# Reading a Nanobody Interface, Mutation by Mutation

An arginine stands at the heart of this site: a long, positively charged side chain at the end of a target helix, with nonpolar leucine and proline right beside it. A binder can meet such a residue in two ways, by setting a negative charge against it or by laying flat, greasy side chains along it. This tutorial follows a nanobody that does both, and asks what happens when its side chains change.

The target is a putative phage metallopeptidase domain-containing protein from Archaea. Every structure here is a computed model, and whether a mutation strengthens, weakens or preserves binding is likewise judged by computation, not measured.

Target sequence: MISYRRAPDLEERVRSLVERAGLRHVDVERVRCVRSYGSVSRSTAARIHSVSKAFLTGFGMKPCYVIEFIAEVFDRLPPEAQDEVIIHELLHIPKSFSGGLLPHGRFDFDRETRGISKIVRQGSSVA

Starting nanobody sequence: EVQLLESGGGLVQPGGSLRLSCAASGRTGRIFFMAWFRQAPGKERELVSEISWDGGTKYADSVKGRFTISRDNSKNTLYLQMNSLKPEDTAVYYCNAALVVSSDLFQYWGQGTLVTVSS

A model of the two together, with the target as the first chain:
Amino acid sequence: MISYRRAPDLEERVRSLVERAGLRHVDVERVRCVRSYGSVSRSTAARIHSVSKAFLTGFGMKPCYVIEFIAEVFDRLPPEAQDEVIIHELLHIPKSFSGGLLPHGRFDFDRETRGISKIVRQGSSVA
Amino acid sequence: EVQLLESGGGLVQPGGSLRLSCAASGRTGRIFFMAWFRQAPGKERELVSEISWDGGTKYADSVKGRFTISRDNSKNTLYLQMNSLKPEDTAVYYCNAALVVSSDLFQYWGQGTLVTVSS
């Protein structure tokens, strides 16, 4: 059984990375983070969730995103790899911030993630 | 891609010692975790020991004090020093390495090396 906990520490890291990486289309007040626990399949370190437009319309909500971090994988990564995971998930958010997600095969996410990660590392002493 | 090549298994008497090695090759720079697992006949595969990128180690209760995991980063090689071996340690031992690219977890496994502890 998978459990979820709000991760304010990761929300602060997202805010910092969005600013340092220049991801100006990301409204950080509408991106929340959770850690998930108890996954038996450990195929990924994180995944991003959005809400269907039908739900947004039905409840009168603006678009929002939740980044889920699989604690058993993500928390074990070196800080630089953690930053790369966060940046990768943020790159799924379209520039319109419209509630959809960019699929993996549409853009060269690996190259963009590495490029942004280098910029972030050069702008700070690496922890 | 990471390839794992194991060696050091064999037949040993109770109370004896063996040292297992696992050489990692390929794109090893992003490995954050390596481990030894074992599987005895008729049993589920179980974690024996793990070592993380920062040098932290963990051991199954059944091997604590007898087994030592170590890693030589210059050779990309994982070791398991196995002392005071018991018949219960008889199993196929597997090397495991994990890395993350973007958000995807990749795990790699060696072919396994047989350790037999018998009189």

Residues are numbered sequentially along each chain, not by an antibody scheme.

The arginine is the target's Arg76. In the starting model, the binder's Glu50 (CDR2) forms a salt bridge with it, while Phe32 and Phe33 (CDR1) pack against it. Trp53 (CDR2) hydrogen-bonds to its backbone and covers the target's Leu77, Pro78 and Pro79. Arg30 (CDR1) pairs with the target's Glu84. CDR3 reaches the other side of the site: Val100 packs on Ala45 and Leu77, Ser102 and Ser103 sit near His88, and Leu105 nestles against Arg42, Ser43 and Val73.

Each mutant below is compared with the template, meaning the best design so far. The starting nanobody is the first template.

## Ser103 to Ala with Asp104 to Glu

With Ser103 to Ala and Asp104 to Glu installed, the binder is predicted to prove about equivalent to the template, which stays unchanged. Both residues lie in CDR3. Ser103 bonds through its backbone to the target's Thr44 and Ala45, and through its side chain to Glu89. Ala103 keeps the backbone bonds, loses the one to Glu89 and packs on His88. Residue 104 only grazes the target before and after, and its negative charge is preserved. The side-chain bond to Glu89 may therefore contribute little.

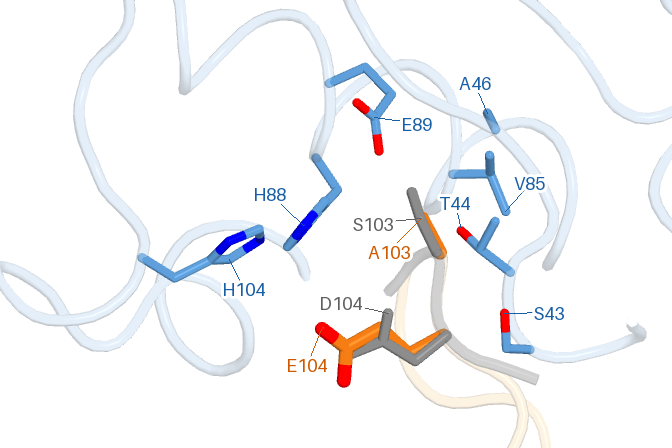
The binder's Ser103 to Ala and Asp104 to Glu, old side chains gray and new ones orange, near the target's Thr44, His88, Glu89 and His104 in blue. Dashes in these pictures mark polar contacts in a single prediction; only those that persist from model to model count as bonds in the text.

## Phe33 to Trp

Phe33 to Trp appears, in the prediction, to impair binding to the target, so the template keeps its phenylalanine. In CDR1, Phe33 packs on the target's Arg76. Trp33 still does, and adds contact with Val73. The contacts alone don't explain the loss; perhaps the larger ring system is harder to accommodate here.

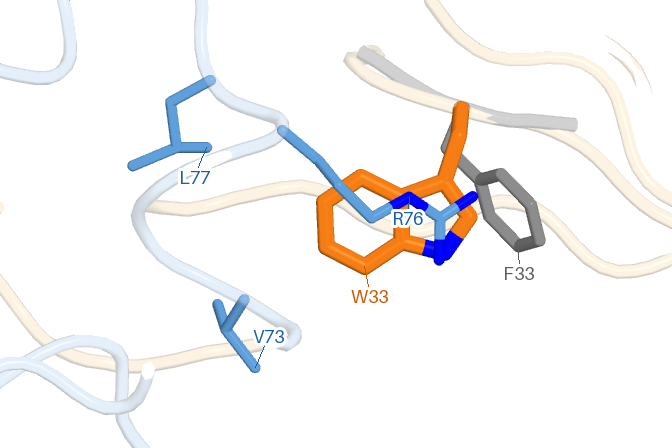
The binder's Phe33 to Trp beside the target's Val73, Arg76 and Leu77.

## Phe32 to Tyr with Trp53 to Leu

Following Phe32 to Tyr and Trp53 to Leu, the target is expected to be bound far worse than by the template, which is retained. Phe32 packs on the target's Arg76, Leu77 and Pro78; Trp53 covers Leu77, Pro78 and Pro79 and bonds to the backbone of Arg76. Neither replacement can be placed reliably in the model. Leucine has no aromatic ring and cannot make tryptophan's side-chain hydrogen bond, which may matter, but the pair doesn't show how much each mutation costs.

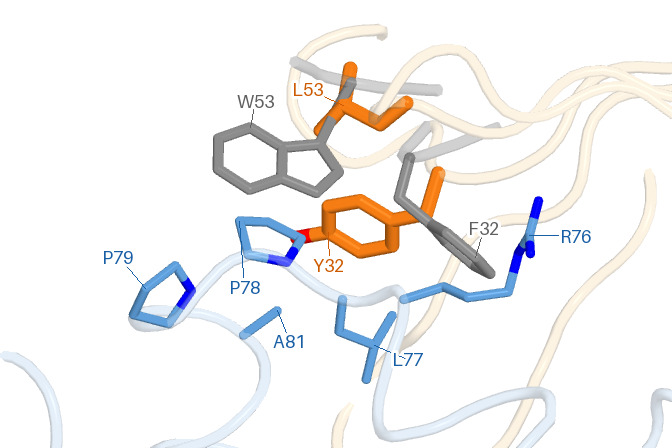
The binder's Phe32 to Tyr and Trp53 to Leu, near the target's Arg76, Leu77, Pro78 and Pro79.

## Phe32 to Met

With Phe32 to Met installed, the binder is predicted to prove inferior, and the template carries on with Phe32. This time the position is tested alone. Met32 still packs on the target's Leu77 and Pro78 but loses its contact with Arg76. Methionine is nonpolar too, so greasiness by itself seems not to be enough; the flat aromatic ring probably suits this surface better.

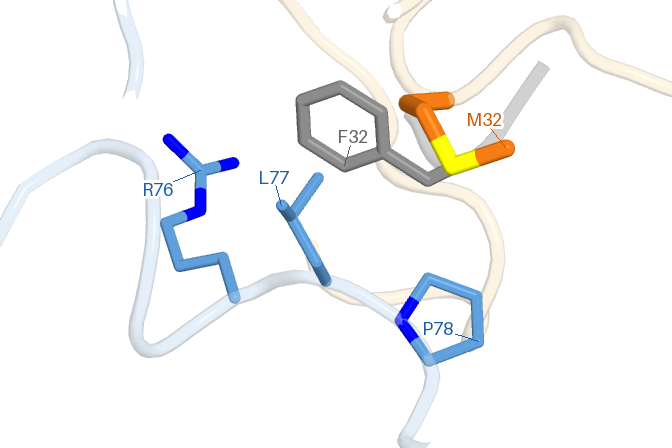
The binder's Phe32 to Met against the target's Arg76, Leu77 and Pro78.

## Phe33 to Leu with Val100 to Lys

Phe33 to Leu and Val100 to Lys together appear to impair predicted binding to the target severely, and neither enters the template. Phe33 packs on the target's Arg76, and Val100, in CDR3, packs on Ala45 and Leu77. The model gives no trustworthy position for either new side chain. A lysine would bring a positive charge to a spot where valine makes nonpolar contacts, a plausible problem, but the loss of the Phe33 ring may contribute as well.

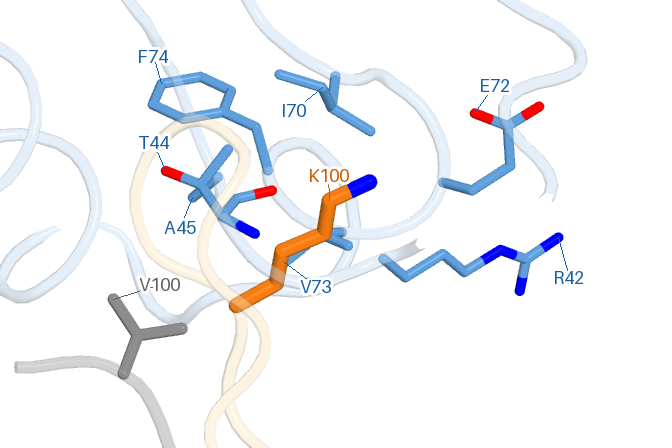
The binder's Val100 to Lys, laid onto the earlier design's pose, near the target's Arg42, Ala45 and Val73.

## Leu105 to Arg

Following Leu105 to Arg, the target is predicted to be bound far worse than by the template, so Leu105 remains. This CDR3 leucine packs on the target's Arg42, Ser43 and Val73, and its backbone pairs with that of Ser43. The placement of Arg105 is too uncertain to read contacts from. A likely difficulty is charge: the mutation puts a second arginine where leucine touches the target's Arg42.

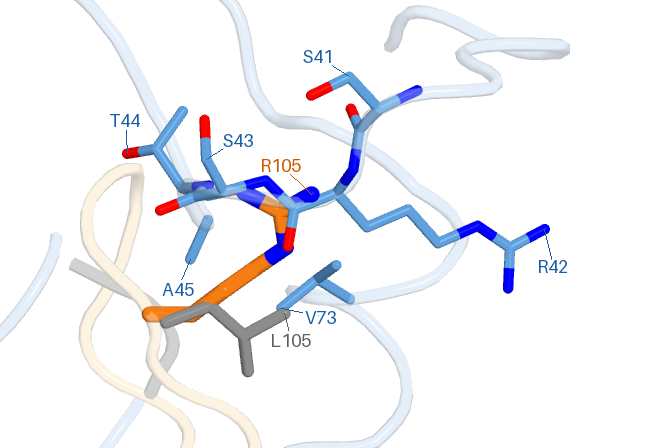
The binder's Leu105 to Arg, laid onto the earlier design's pose, near the target's Arg42, Ser43 and Val73.

## Phe33 to Asp with Ser103 to Thr

With Phe33 to Asp and Ser103 to Thr installed, the binder is predicted to prove inferior, and the template is left as it was. On paper the new contacts look attractive. Asp33 forms a salt bridge with the target's Arg76, where Phe33 had packed. Thr103 keeps the backbone bonds to Thr44 and Ala45, adds a side-chain bond to Thr44, and packs on Val85, His88 and Glu89. Elsewhere, the binder's Leu105 loses its contact with Val73. One reading is that Glu50 already supplies a negative charge to Arg76, so a second is worth less than the lost aromatic ring. The effect of Thr103 cannot be separated out.

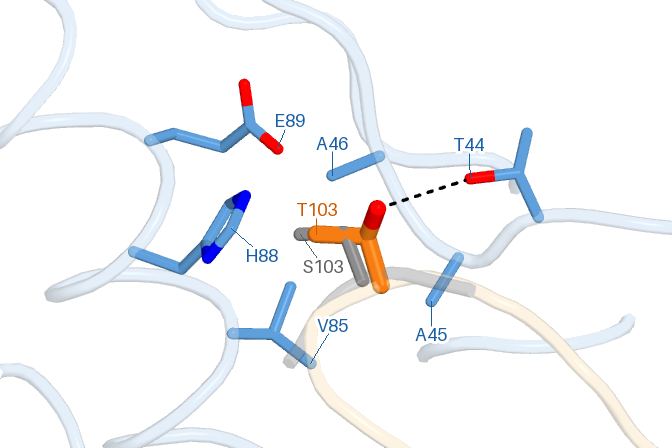
The binder's Ser103 to Thr, near the target's Thr44, Ala45, His88 and Glu89.

## Glu50 to Tyr

Glu50 to Tyr appears to impair binding to the target badly, according to the prediction, and the template retains the glutamate. In CDR2, Glu50 forms a salt bridge with the target's Arg76. Tyrosine has no negative charge to offer, and the model cannot settle where Tyr50 goes. Losing the charge partner of Arg76 is the simplest explanation.

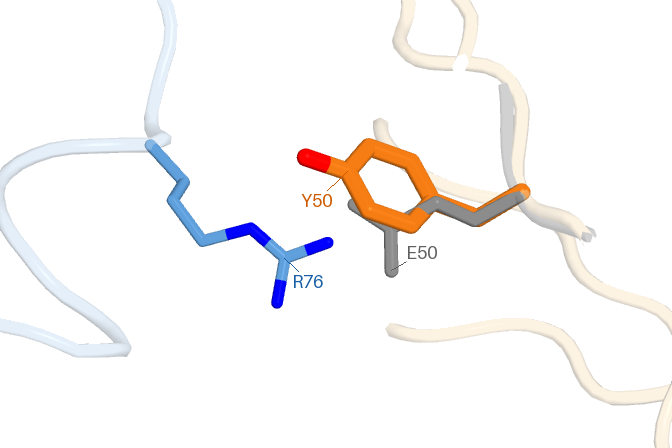
The binder's Glu50 to Tyr, laid onto the earlier design's pose, beside the target's Arg76.

## Leu105 to Trp

Following Leu105 to Trp, the target is expected to be bound worse than by the template, which continues with Leu105. Yet Trp105 makes more contacts than leucine: it packs on the target's Arg42, Ser43, Thr44 and Val73, bonds through its side chain to the backbone of Arg42, and keeps the backbone pairing with Ser43. At a distance, the binder's Arg30 now comes close to the target's Arg114, two like charges. That repulsion may offset the local gains, though the contacts don't settle it.

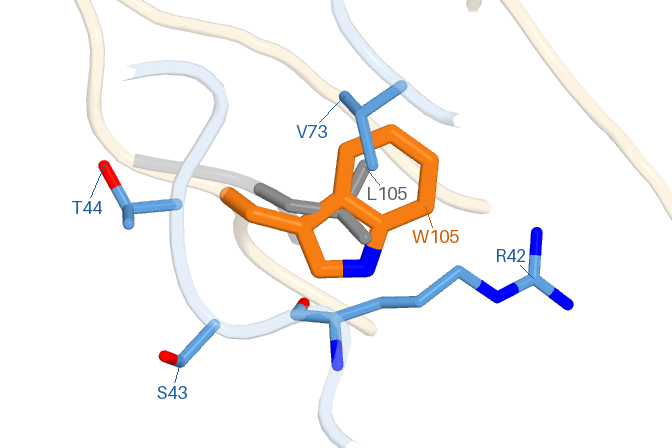
The binder's Leu105 to Trp, near the target's Arg42, Ser43, Thr44 and Val73.

## Phe32 to Glu with Trp53 to Met

With Phe32 to Glu and Trp53 to Met installed, the binder is predicted to prove far inferior, and the template keeps both aromatics. These are the side chains that lie over the target's Leu77 and Pro78. The modelled positions of Glu32 and Met53 are both unreliable. A charged glutamate is poorly suited to nonpolar leucine and proline, which probably hurts, but the share due to Met53 remains unknown.

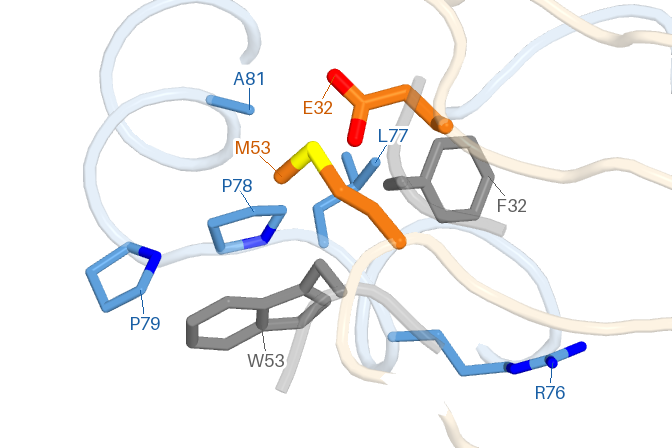
The binder's Phe32 to Glu and Trp53 to Met, near the target's Arg76, Leu77, Pro78 and Pro79.

## Asp104 to Tyr

Asp104 to Tyr appears to have almost no effect on predicted binding to the target, and the template is not updated. Asp104 merely brushes the target's Ser43 and Thr44, whereas Tyr104 packs on His104 of the target. A new aromatic contact thus brings no clear gain. The position is probably too peripheral to carry much weight.

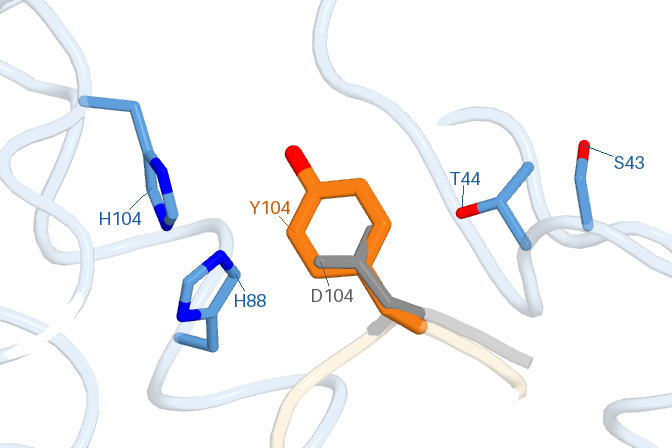
The binder's Asp104 to Tyr, near the target's Ser43, Thr44, His88 and His104.

## Ser103 to Ile

Following Ser103 to Ile, the target is predicted to be bound worse than by the template, so the serine stays. Ile103 preserves the backbone bonds to the target's Thr44 and Ala45 and packs on Val85 and His88, but gives up the side-chain bond to Glu89. Ala103 gave up that same bond, alongside Glu104, without a clear penalty. Bulk is therefore the likelier culprit: this spot seems to prefer a small side chain.

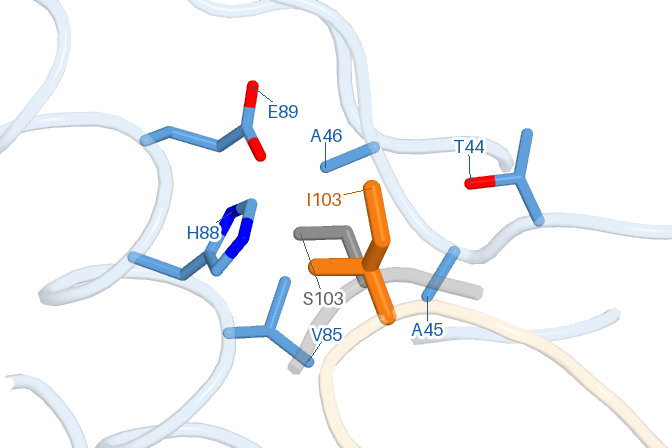
The binder's Ser103 to Ile, near the target's Ala45, Val85, His88 and Glu89.

## Trp53 to Tyr with Ser102 to Gly

With Trp53 to Tyr and Ser102 to Gly installed, the binder is predicted to prove inferior, and the template keeps Trp53 and Ser102. Tyr53 packs only on the target's Pro78, losing Leu77, Pro79 and the bond to the backbone of Arg76. In CDR3, Ser102 packs on His88 and bonds to Asp110; Gly102 has no side chain to do either and makes only marginal contact. The smaller aromatic at 53 may well cost binding, but this pair cannot assign the loss.

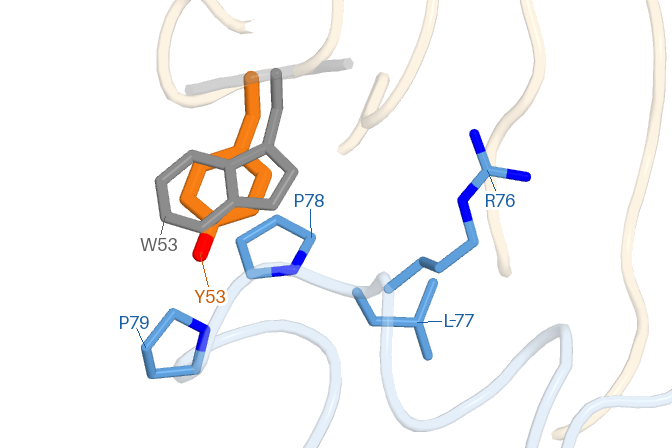
The binder's Trp53 to Tyr, near the target's Arg76, Leu77, Pro78 and Pro79.

## Val100 to Ala with Ser102 to Gly

Val100 to Ala and Ser102 to Gly together appear to improve predicted binding to the target, and both enter the new template. Ala100 loses valine's packing on the target's Ala45 and Leu77, and Gly102 loses the bond to Asp110 and its firm contact with His88. Elsewhere, the binder's Asn96 and Gln107 gain hydrogen bonds to the target's Arg42, while Ser103 loses its backbone bond to Thr44 and Leu105 its packing on Arg42. Perhaps the smaller side chains let CDR3 settle differently, with the new polar contacts repaying the losses. Neither mutation can claim the gain alone.

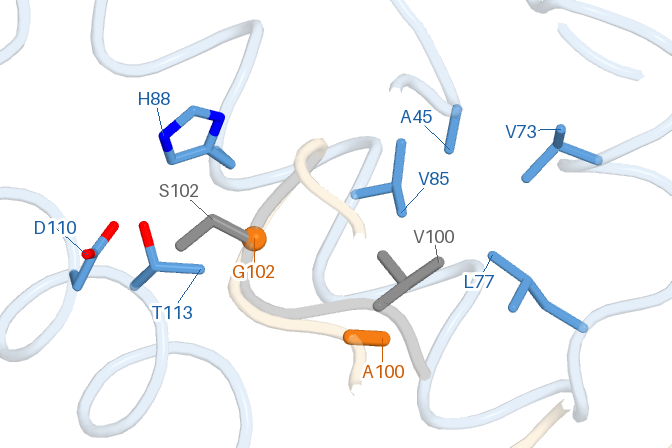
The binder's Val100 to Ala and Ser102 to Gly, near the target's Ala45, Leu77, His88 and Asp110.

## Ala98 to Arg

Following Ala98 to Arg, the target is predicted to be bound better than by the template, and Arg98 joins Ala100 and Gly102 in the next one. In CDR3, Ala98 barely meets the target's Arg42. Arg98 packs on that residue and hydrogen-bonds to its backbone, although the two positive charges lie close together. The wider interface shifts too. The binder's Phe33 gains Val73, Phe37 (framework) packs on Arg42, and Ser52 (CDR2) packs on Arg76. In exchange, Glu50 loses its salt bridge with Arg76, and Trp53 and Gln107 lose bonds to the backbones of Arg76 and Arg42. The long arginine's added contacts presumably outweigh the repulsion.

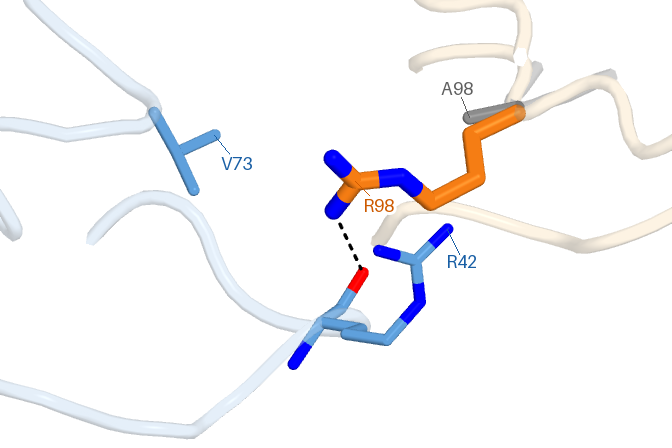
The binder's Ala98 to Arg, near the target's Arg42 and Val73.

## Ser52 to Asn with Leu99 to Tyr

With Ser52 to Asn and Leu99 to Tyr installed, the binder is predicted to prove far inferior, and the template stands. Ser52 hydrogen-bonds to and packs on the target's Arg76; Asn52 only skims it. Residue 99, in CDR3, has no steady target contact in either form. Glu50 and Trp53 regain their bonds to Arg76, but Asp54 (CDR2) loses its salt bridge there, Phe33 leaves Val73 and Phe37 leaves Arg42. The disrupted packing may underlie the loss, though which mutation triggers it is unclear.

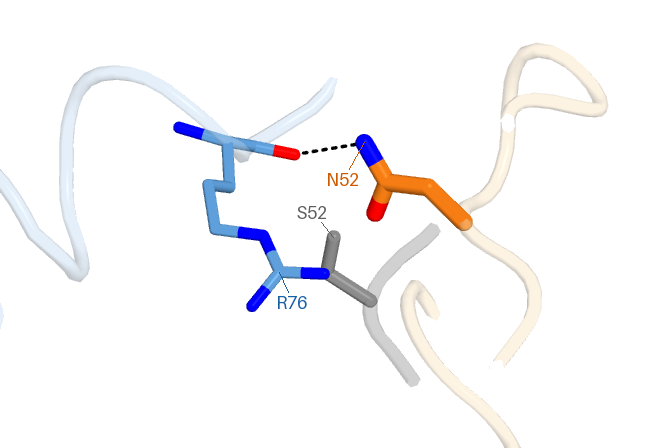
The binder's Ser52 to Asn beside the target's Arg76.

## Trp53 to Met with Arg98 to Asp

Trp53 to Met and Arg98 to Asp together appear to impair predicted binding to the target severely, so the template keeps Trp53 and Arg98. Trp53 packs on the target's Leu77 and Pro78, and Arg98 engages Arg42. The model fixes neither replacement with confidence. Aspartate should attract Arg42 by charge, but it is much shorter than arginine and may not replace its packing. Met53, lacking an aromatic ring, could be equally to blame.

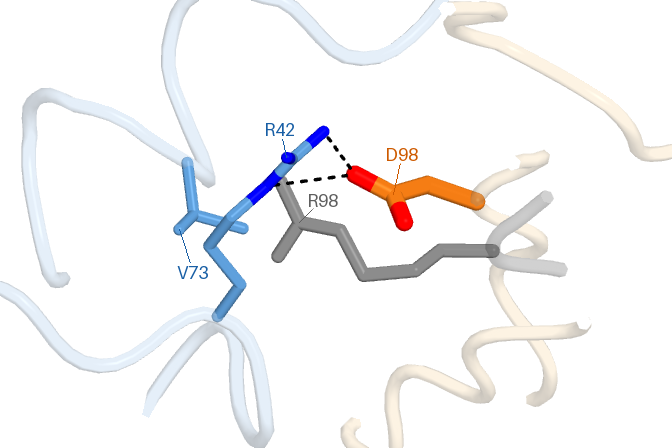
The binder's Arg98 to Asp, near the target's Arg42 and Val73.

## Ser52 to Ala

Following Ser52 to Ala, the target is expected to be bound about as well as by the template, which is not replaced. Ala52 loses the hydrogen bond to the target's Arg76 but still packs on it, while the binder's Phe33 loses contact with Leu77. The serine's hydrogen bond seems dispensable as long as a small side chain rests there.

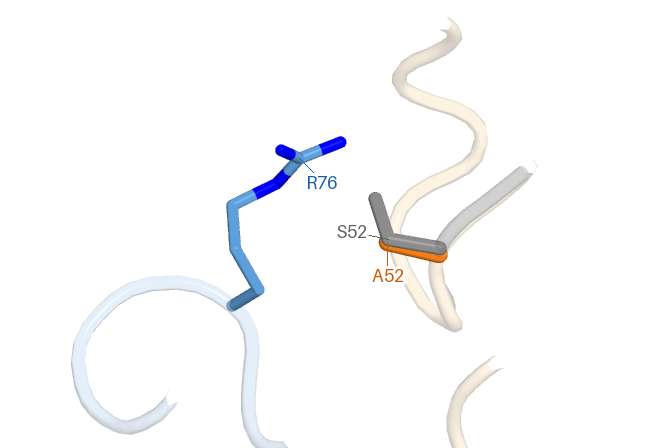
The binder's Ser52 to Ala beside the target's Arg76.

## The final design

The best design overall carries three mutations, Ala98 to Arg, Val100 to Ala and Ser102 to Gly, and is predicted to bind far better than the starting nanobody. Confidence in its modelled interface is moderate. Glu50 now forms its salt bridge with the target's Arg42, while Asp54 pairs with Arg76.

Final nanobody sequence: EVQLLESGGGLVQPGGSLRLSCAASGRTGRIFFMAWFRQAPGKERELVSEISWDGGTKYADSVKGRFTISRDNSKNTLYLQMNSLKPEDTAVYYCNARLAVGSDLFQYWGQGTLVTVSS

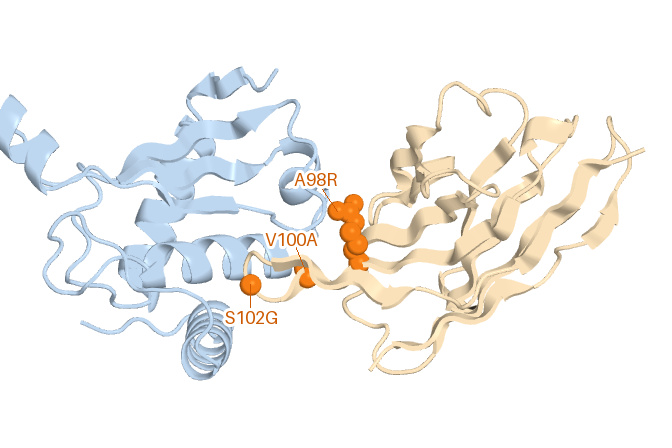
The whole final complex, target pale blue and binder pale orange, with the side chains that differ from the starting design as orange spheres.

## What this target wants from a binder

The predictions favor aromatic side chains over the target's Arg76, Leu77 and Pro78. Phenylalanine at 32 is the clearest case, since methionine alone is worse there. At 33, phenylalanine outperforms even tryptophan; leucine and aspartate also lose, but only in company with other mutations. Trp53 looks valuable, as every mutant that replaces it falls behind, yet each carries a second mutation, so its own weight is unproven.

The target's two arginines, 42 and 76, call for negative charge in CDR2. Glu50 is worth keeping, although its partner changes between models. Around Arg42, positive charge is a matter of position: Arg98 is predicted to help, whereas Arg105 is strongly unfavorable. Leucine at 105 is also preferred to the bulkier tryptophan.

Small side chains suit several places. Ser103 tolerates alanine, at least beside Glu104, but not isoleucine, and residue 52 accepts serine or alanine. Alanine at 100 and glycine at 102 are favored as a pair, without showing which matters more. Position 104 is permissive and offers little to gain.

What to avoid, then, is charge over the leucine and proline patch, bulk where CDR3 sits close, and the assumption that more contacts mean tighter binding. Several mutants here gain contacts and are still predicted to bind worse.